User: One tyrosine on a target helix is ringed by nanobody side chains. The target is a PadR family transcriptional regulator from unclassified Candidatus Micrarchaeota, possibly one domain of it.

Target: MKAQESKALRRLKESLTTGNLWLSILTLLKKRDCYAYEISPLIKKQFGFEMNLIMGYLVLYKMEADGLISSYHMERKKYYKIIPFGKKQLENGKKLLTSTAARFG

Starting nanobody: EVKLVESGGGLVQPGGSLRLSCAASGSISRFIIMGWYRQTPGKQRDLVADILGQSITRYGDSVKGRFTISRDNTKNTVYLQMNSLKPEDTAVYYCYGLRLDDELYWGQGTQVTVSS

The two are predicted to dock like this:
């Protein structure tokens, strides 16, 4: 299978997927609370890219520290939940992407 | 079965220091995150500090600059160096660990008392 994309386009794709994983994670968490291990397959199913599990833990860790999500402990798992600031930031991110794309004509 | 075993708690004067340790025992496993919560009577557990891998750390606001978390990944052990202790640091300190498969483990807790 040959790659028909430039290095520049590949970098853009990476920036919009693994480079800004918080967008995909918040989109999943809008649907329901999740624990980290189940997020990787959900990202693959819904967004079509692979999430490294260690990177997923790192991003979730930072997202909680930044106030985009909260967590709670239920039995033997740590669940993550999107909270109001996170919902607002997701909507702002979507608007930024949309308006930016429009500027390219 | 994996168990977390805390040690290092005790009685200390204000301004003093303690070092808590927590080691995994039982079945061999590796934790992606290890850390500490604390609880006073009638309150929920509050994050003190945790560490992802060996270097990415998070601290509760009231302990930043005074407490230092570190871990030895070869032994699944986490340490909490507590300096400049204050009476409000008095609590039961619980070790916790989160495995890569999202299994969450808690220790039974160790008492830290800061009092004259």
């Amino acid at each position: 299978m040959k790659a028909q994309e430039s290095k520049a386009l590949r970098r853009l794709k990476e920036s919009l997927t693994t480079g800004n994983l918080w967008l995909s994670i918040l989109t999943l968490l809008k649907k329901r609370d999740c624990y980290a291990y189940e997020i990787s397959p959900l990202i693959k199913k819904q967004f079509g890219f692979e999430m490294n599990l260690i990177m997923g833990y790192l991003v979730l860790y930072k997202m909680e520290a930044d106030g985009l999500i909260s967590s709670y402990h239920m039995e033997r798992k740590k669940y993550y939940k999107i909270i109001p600031f996170g919902k607002k930031q997701l909507e702002n991110g979507k608007k930024l992407l949309t308006s930016t794309a429009a500027r390219f004509g | 079965e994996v168990k977390l075993v805390e040690s290092g708690g005790g009685l200390v004067q204000p301004g003093g220091s303690l070092r808590l340790s927590c080691a995994a025992s039982g079945s061999i496993s590796r934790f992606i995150i290890m850390g500490w919560y604390r609880q006073t009577p009638g309150k929920q557990r509050d994050l003190v500090a945790d560490i992802l891998g060996q270097s990415i750390t998070r601290y509760g606001d009231s302990v930043k600059g005074r407490f230092t978390i570190s871990r030895d990944n070869t032994k699944n052990t986490v340490y909490l160096q507590m300096n400049s202790l204050k009476p409000e640091d008095t609590a039961v300190y619980y070790c916790y660990g989160l495995r890569l498969d999202d299994e969450l483990y808690w220790g039974q807790g160790t008492q830290v008392t800061v009092s004259s």

What holds the two together?

Expert: That tyrosine is target Tyr61, which meets binder Ile33 in CDR1 and much of CDR2. CDR3 reaches target Tyr57, the stretch from Tyr35 to Tyr37, and the strands bearing His73 and Lys78. Numbering is sequential along each chain, with no antibody scheme. All structures and binding effects here are predictions and may be mistaken.

User: What does I32E do?

Expert: Binder Ile32 in CDR1 rests against target Ile54 and Tyr57. The variant ranks worse, so the starting design remains the template, the best so far on which each variant is built. No reliable pose emerges, but a charge probably suits this greasy patch poorly.

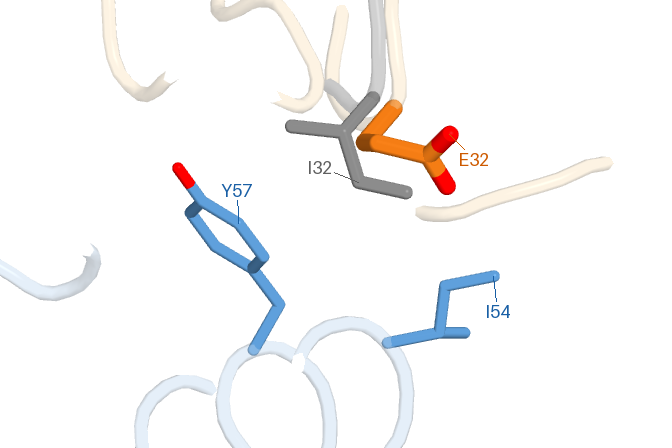
I32E beside target Ile54 and Tyr57, with the old side chain gray, the new one orange and target residues blue. Throughout, dashed lines are the polar contacts of just the one model drawn; some don't hold up in repeat predictions, and the text doesn't count them.

User: And D102S/E103G?

Expert: In CDR3, binder Asp102 lies against target Tyr35, Ala36 and Tyr37, hydrogen bonding to the backbone of the latter two and to Tyr57. Binder Glu103 only grazes target Arg76 and Lys77. The modelled interaction gets weaker, and the pose is uncertain. Losing aspartate's bonds or loosening the loop with glycine could be responsible.

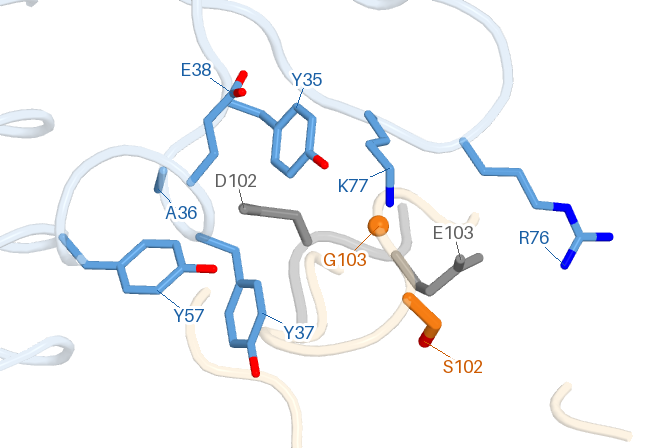
D102S/E103G laid onto the template's pose, near target Tyr35, Ala36, Tyr37 and Tyr57.

User: What about D101R?

Expert: Binder Asp101 hardly reaches target Tyr37, Tyr57 and Lys77. This variant ranks better and becomes the template. Arg101 packs against target Tyr37 and makes a backbone hydrogen bond to Tyr57, while binder Arg99 and Leu100 lose theirs. The longer side chain likely helps by reaching the aromatic ring.

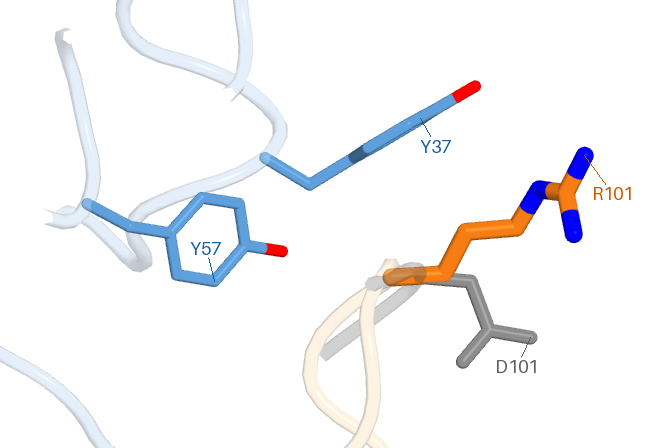
D101R with target Tyr37 and Tyr57.

User: How does R58K/R99T fare?

Expert: Binder Arg58 in CDR2 touches target Tyr61, Glu64 and Ala65, forming a salt bridge with Glu64, while binder Arg99 skims target Tyr57. The pair ranks worse. Lys58 keeps the bridge but loses the packing on Glu64 and Ala65, and backbone bonds to Tyr57 shift from binder Arg101 to Thr99 and Leu100. Arginine's broader tip may matter, though neither change is tested alone.

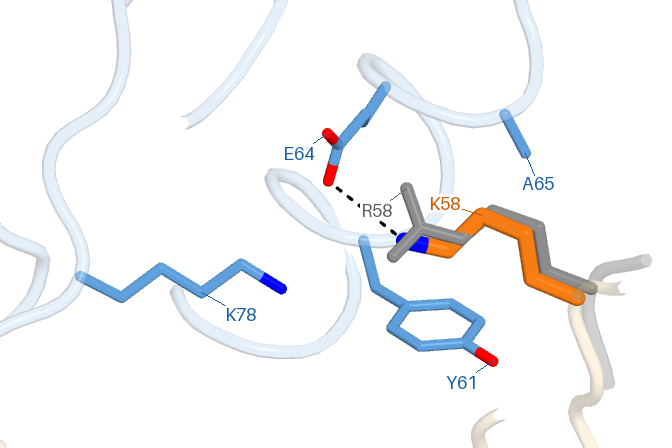
R58K with target Tyr61, Glu64, Ala65 and Lys78.

User: What happens with D102W?

Expert: Binder Asp102 is tucked against target Ala36, Tyr37 and Tyr57, hydrogen bonded to each. With tryptophan, the modelled interaction gets much weaker and no dependable pose appears. The rigid double ring is probably too bulky here.

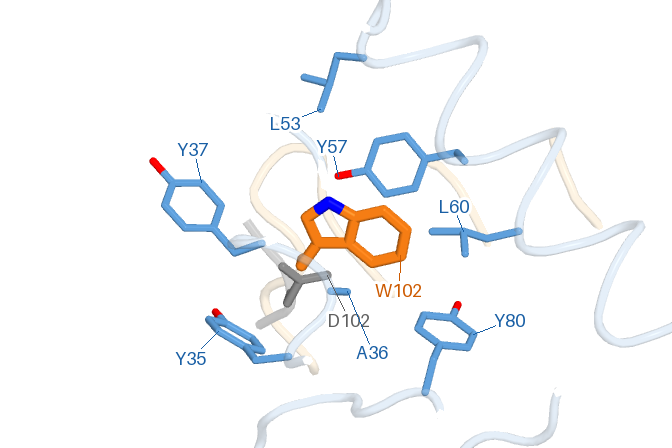
D102W among target Tyr35, Ala36, Tyr37, Tyr57 and Tyr80.

User: And I32V/R101S?

Expert: Binder Ile32 touches target Ile54 and Tyr57, and binder Arg101 leans on target Tyr37 and bonds to Tyr57. The result ranks worse. Val32 no longer reaches Ile54, and Ser101 gives up both of arginine's contacts. Shortening either side chain could explain the decline.

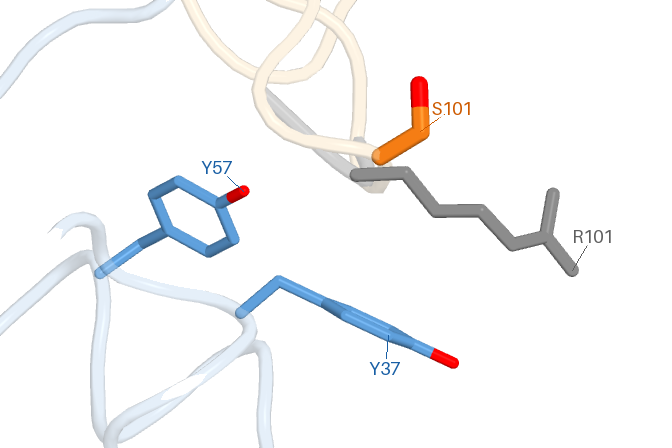
R101S with target Tyr37 and Tyr57.

User: What comes of L52M/D102L?

Expert: Binder Leu52 in CDR2 sits against target Leu58 and Tyr61, while Asp102 holds its hydrogen bonds to target Ala36, Tyr37 and Tyr57. This variant ranks far worse and cannot be placed with confidence. Leucine's branched side chain may forfeit those bonds without fitting in another way, but Met52 could share the blame.

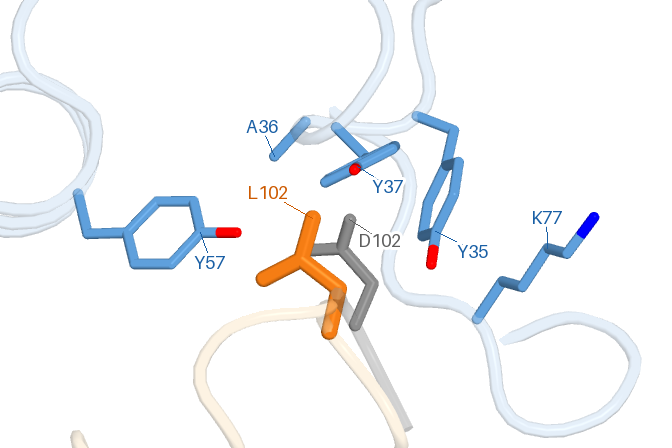
D102L near target Tyr35, Ala36, Tyr37, Tyr57 and Lys77.

User: How about L100Q?

Expert: Binder Leu100 in CDR3 covers target Leu53 and Tyr57. Glutamine makes the modelled interaction much weaker, leaving the pose unresolved. A polar amide presumably substitutes poorly for leucine on this hydrophobic helix face.

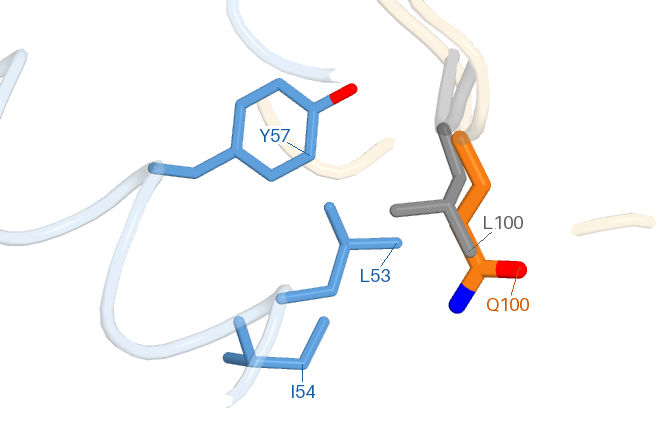
L100Q with target Leu53, Ile54 and Tyr57.

User: What does L52F do?

Expert: Binder Leu52 contacts target Leu58 and Tyr61. The modelled interaction gets stronger, and Phe52 joins Arg101 in the template. The ring keeps both contacts and adds target Tyr57, probably filling the space along the helix more completely.

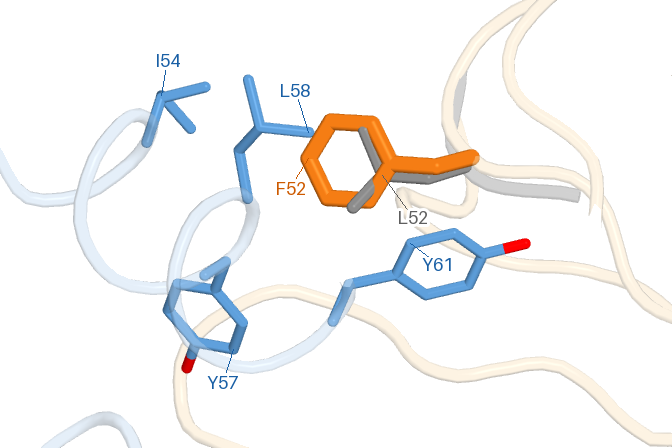
L52F with target Ile54, Tyr57, Leu58 and Tyr61.

User: And D102M/L104T?

Expert: Binder Asp102 bonds to target Ala36, Tyr37 and Tyr57. Binder Leu104 touches target His73, Arg76 and Lys77, pairing backbones with Arg76. The variant ranks better, and both changes enter the template. Met102 packs against target Ala36, Tyr57 and Lys78 and pairs backbones with Lys78. Thr104 keeps the Arg76 pairing and hydrogen bonds to His73, while binder Arg101 gains a backbone bond to target Tyr35. Flexible methionine and small, polar threonine may let CDR3 settle along the target strand, offsetting aspartate's lost bonds. The credit belongs to the pair.

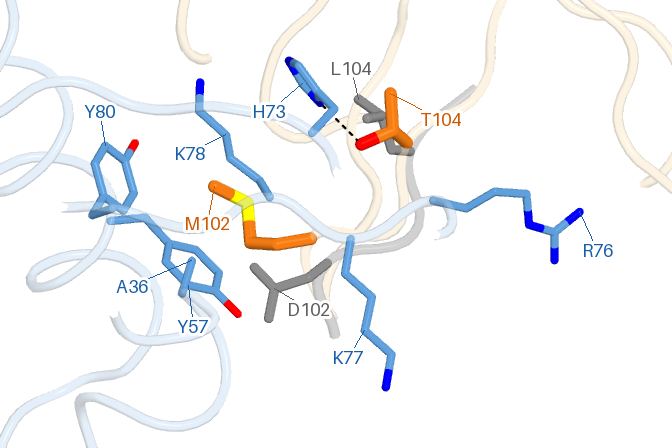
D102M/L104T with target Ala36, Tyr57, His73, Arg76 and Lys78.

User: What about M34V?

Expert: Binder Met34 in CDR1 has no lasting contact with the target. The ranking is essentially unchanged, so the template keeps methionine. Valine makes no steady contact either, which likely explains the indifference.

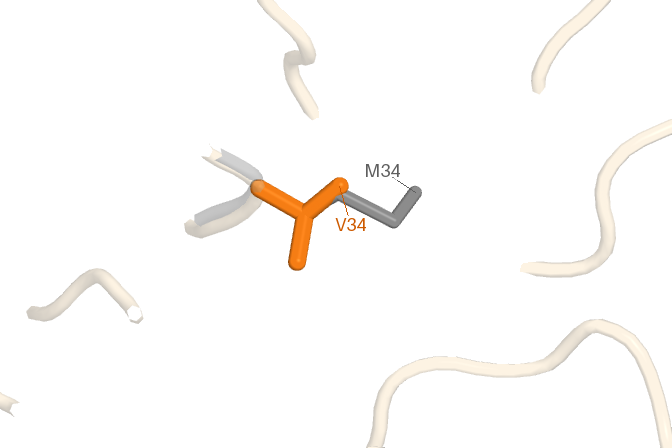
M34V, with no target residue near enough to draw.

User: How does T57Y fare?

Expert: Binder Thr57 in CDR2 only brushes target Tyr61. The variant ranks far worse. The new tyrosine also scarcely touches Tyr61, so the contacts do not explain the drop.

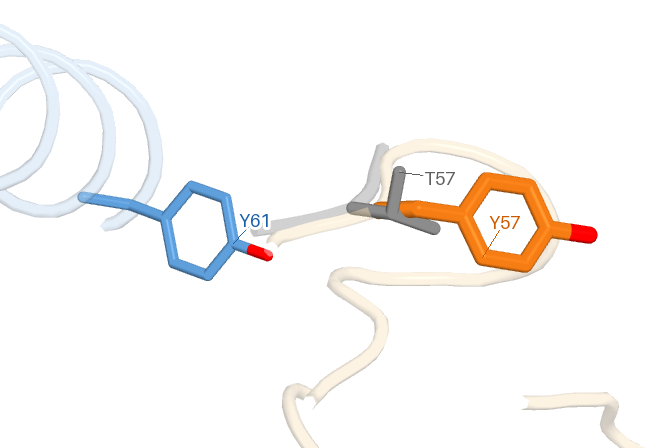
The binder's T57Y change beside target Tyr61.

User: What happens with M102V?

Expert: Binder Met102 spans target Ala36, Tyr57 and Lys78. The modelled interaction gets weaker. Val102 holds no steady contact, and binder Leu100 and Arg101 lose their backbone bonds to the target. Valine seems too short to bridge the gap.

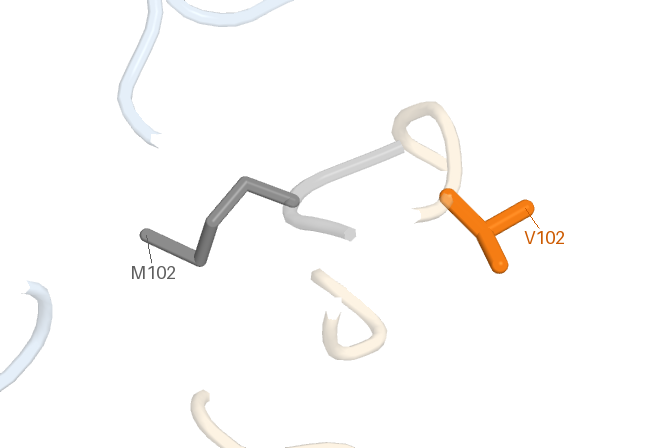
M102V with the old binder laid onto the new pose and no target residue close enough to draw.

User: And F52L?

Expert: Binder Phe52 now lies across target Ile54, Tyr57, Leu58 and Tyr61. Restoring leucine ranks far worse. It reaches only Leu58 and Tyr61, and binder Ile56 loses its hold on target Leu58. This supports the idea that the ring's wider coverage matters.

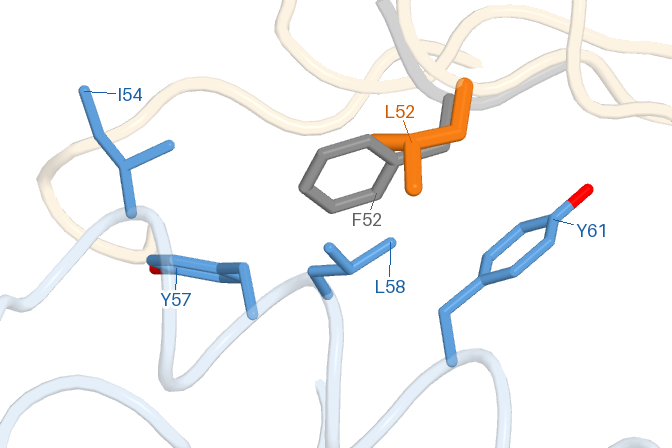
F52L with target Ile54, Tyr57, Leu58 and Tyr61.

User: What does L100Y do?

Expert: Binder Leu100 touches target Leu53 and makes a backbone bond to Tyr57. The variant ranks about level, and leucine stays. Tyr100 retains both contacts and adds target Ile54, suggesting that a ring can supply the nonpolar surface too, without a clear benefit.

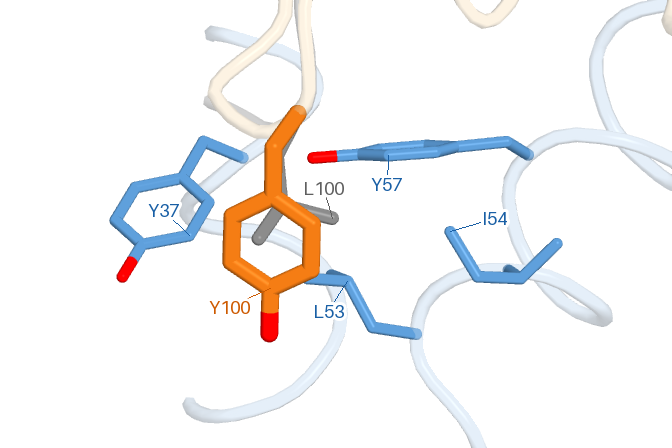
L100Y with target Tyr37, Leu53, Ile54 and Tyr57.

User: How about T104E?

Expert: Binder Thr104 hydrogen bonds to target His73 and pairs backbones with Arg76. The modelled interaction gets much weaker. Glu104 keeps those bonds and even adds packing on target Lys77 and Lys78, so its own contacts do not explain the result. The cost may lie elsewhere, as binder Leu98 leaves Lys78, Ile56 leaves target Leu58, and Leu100 loses its bond to target Tyr57.

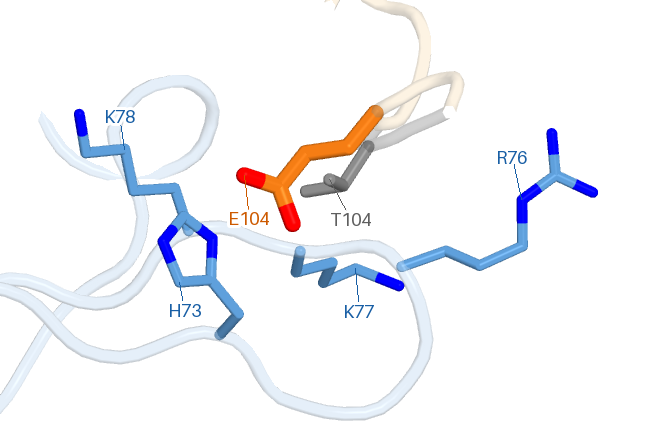
T104E with target His73, Arg76, Lys77 and Lys78.

User: Which design ranks best overall?

Expert: The template carrying L52F/D101R/D102M/L104T ranks far better than the start, and its interface is predicted with moderate confidence.

Its sequence: EVKLVESGGGLVQPGGSLRLSCAASGSISRFIIMGWYRQTPGKQRDLVADIFGQSITRYGDSVKGRFTISRDNTKNTVYLQMNSLKPEDTAVYYCYGLRLRMETYWGQGTQVTVSS

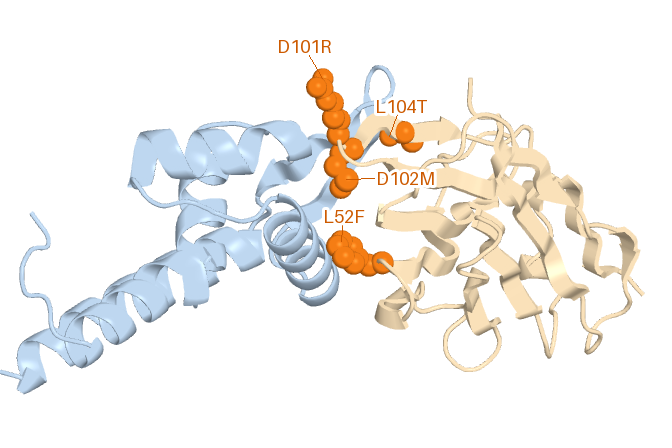
The whole final complex, with the target pale blue, the binder pale orange and the side chains that differ from the start as orange spheres.

User: What does this target want from a binder?

Expert: The predictions favor hydrophobic cover on the target helix from Leu53 to Tyr61, supplied by binder Phe52, Ile32, and leucine or tyrosine at 100. Binder Asp50 bonds to target Tyr61 and Arg58 bridges to Glu64, though neither is tested alone. In CDR3 they favor long Arg101 against target Tyr37, plus flexible Met102 together with small, polar Thr104, pairing backbones with target Lys78 and Arg76.

They disfavor glutamate at binder positions 32 and 104, even with basic target residues near the latter, as well as glutamine at 100, tyrosine at 57, and either bulky tryptophan or short valine at 102.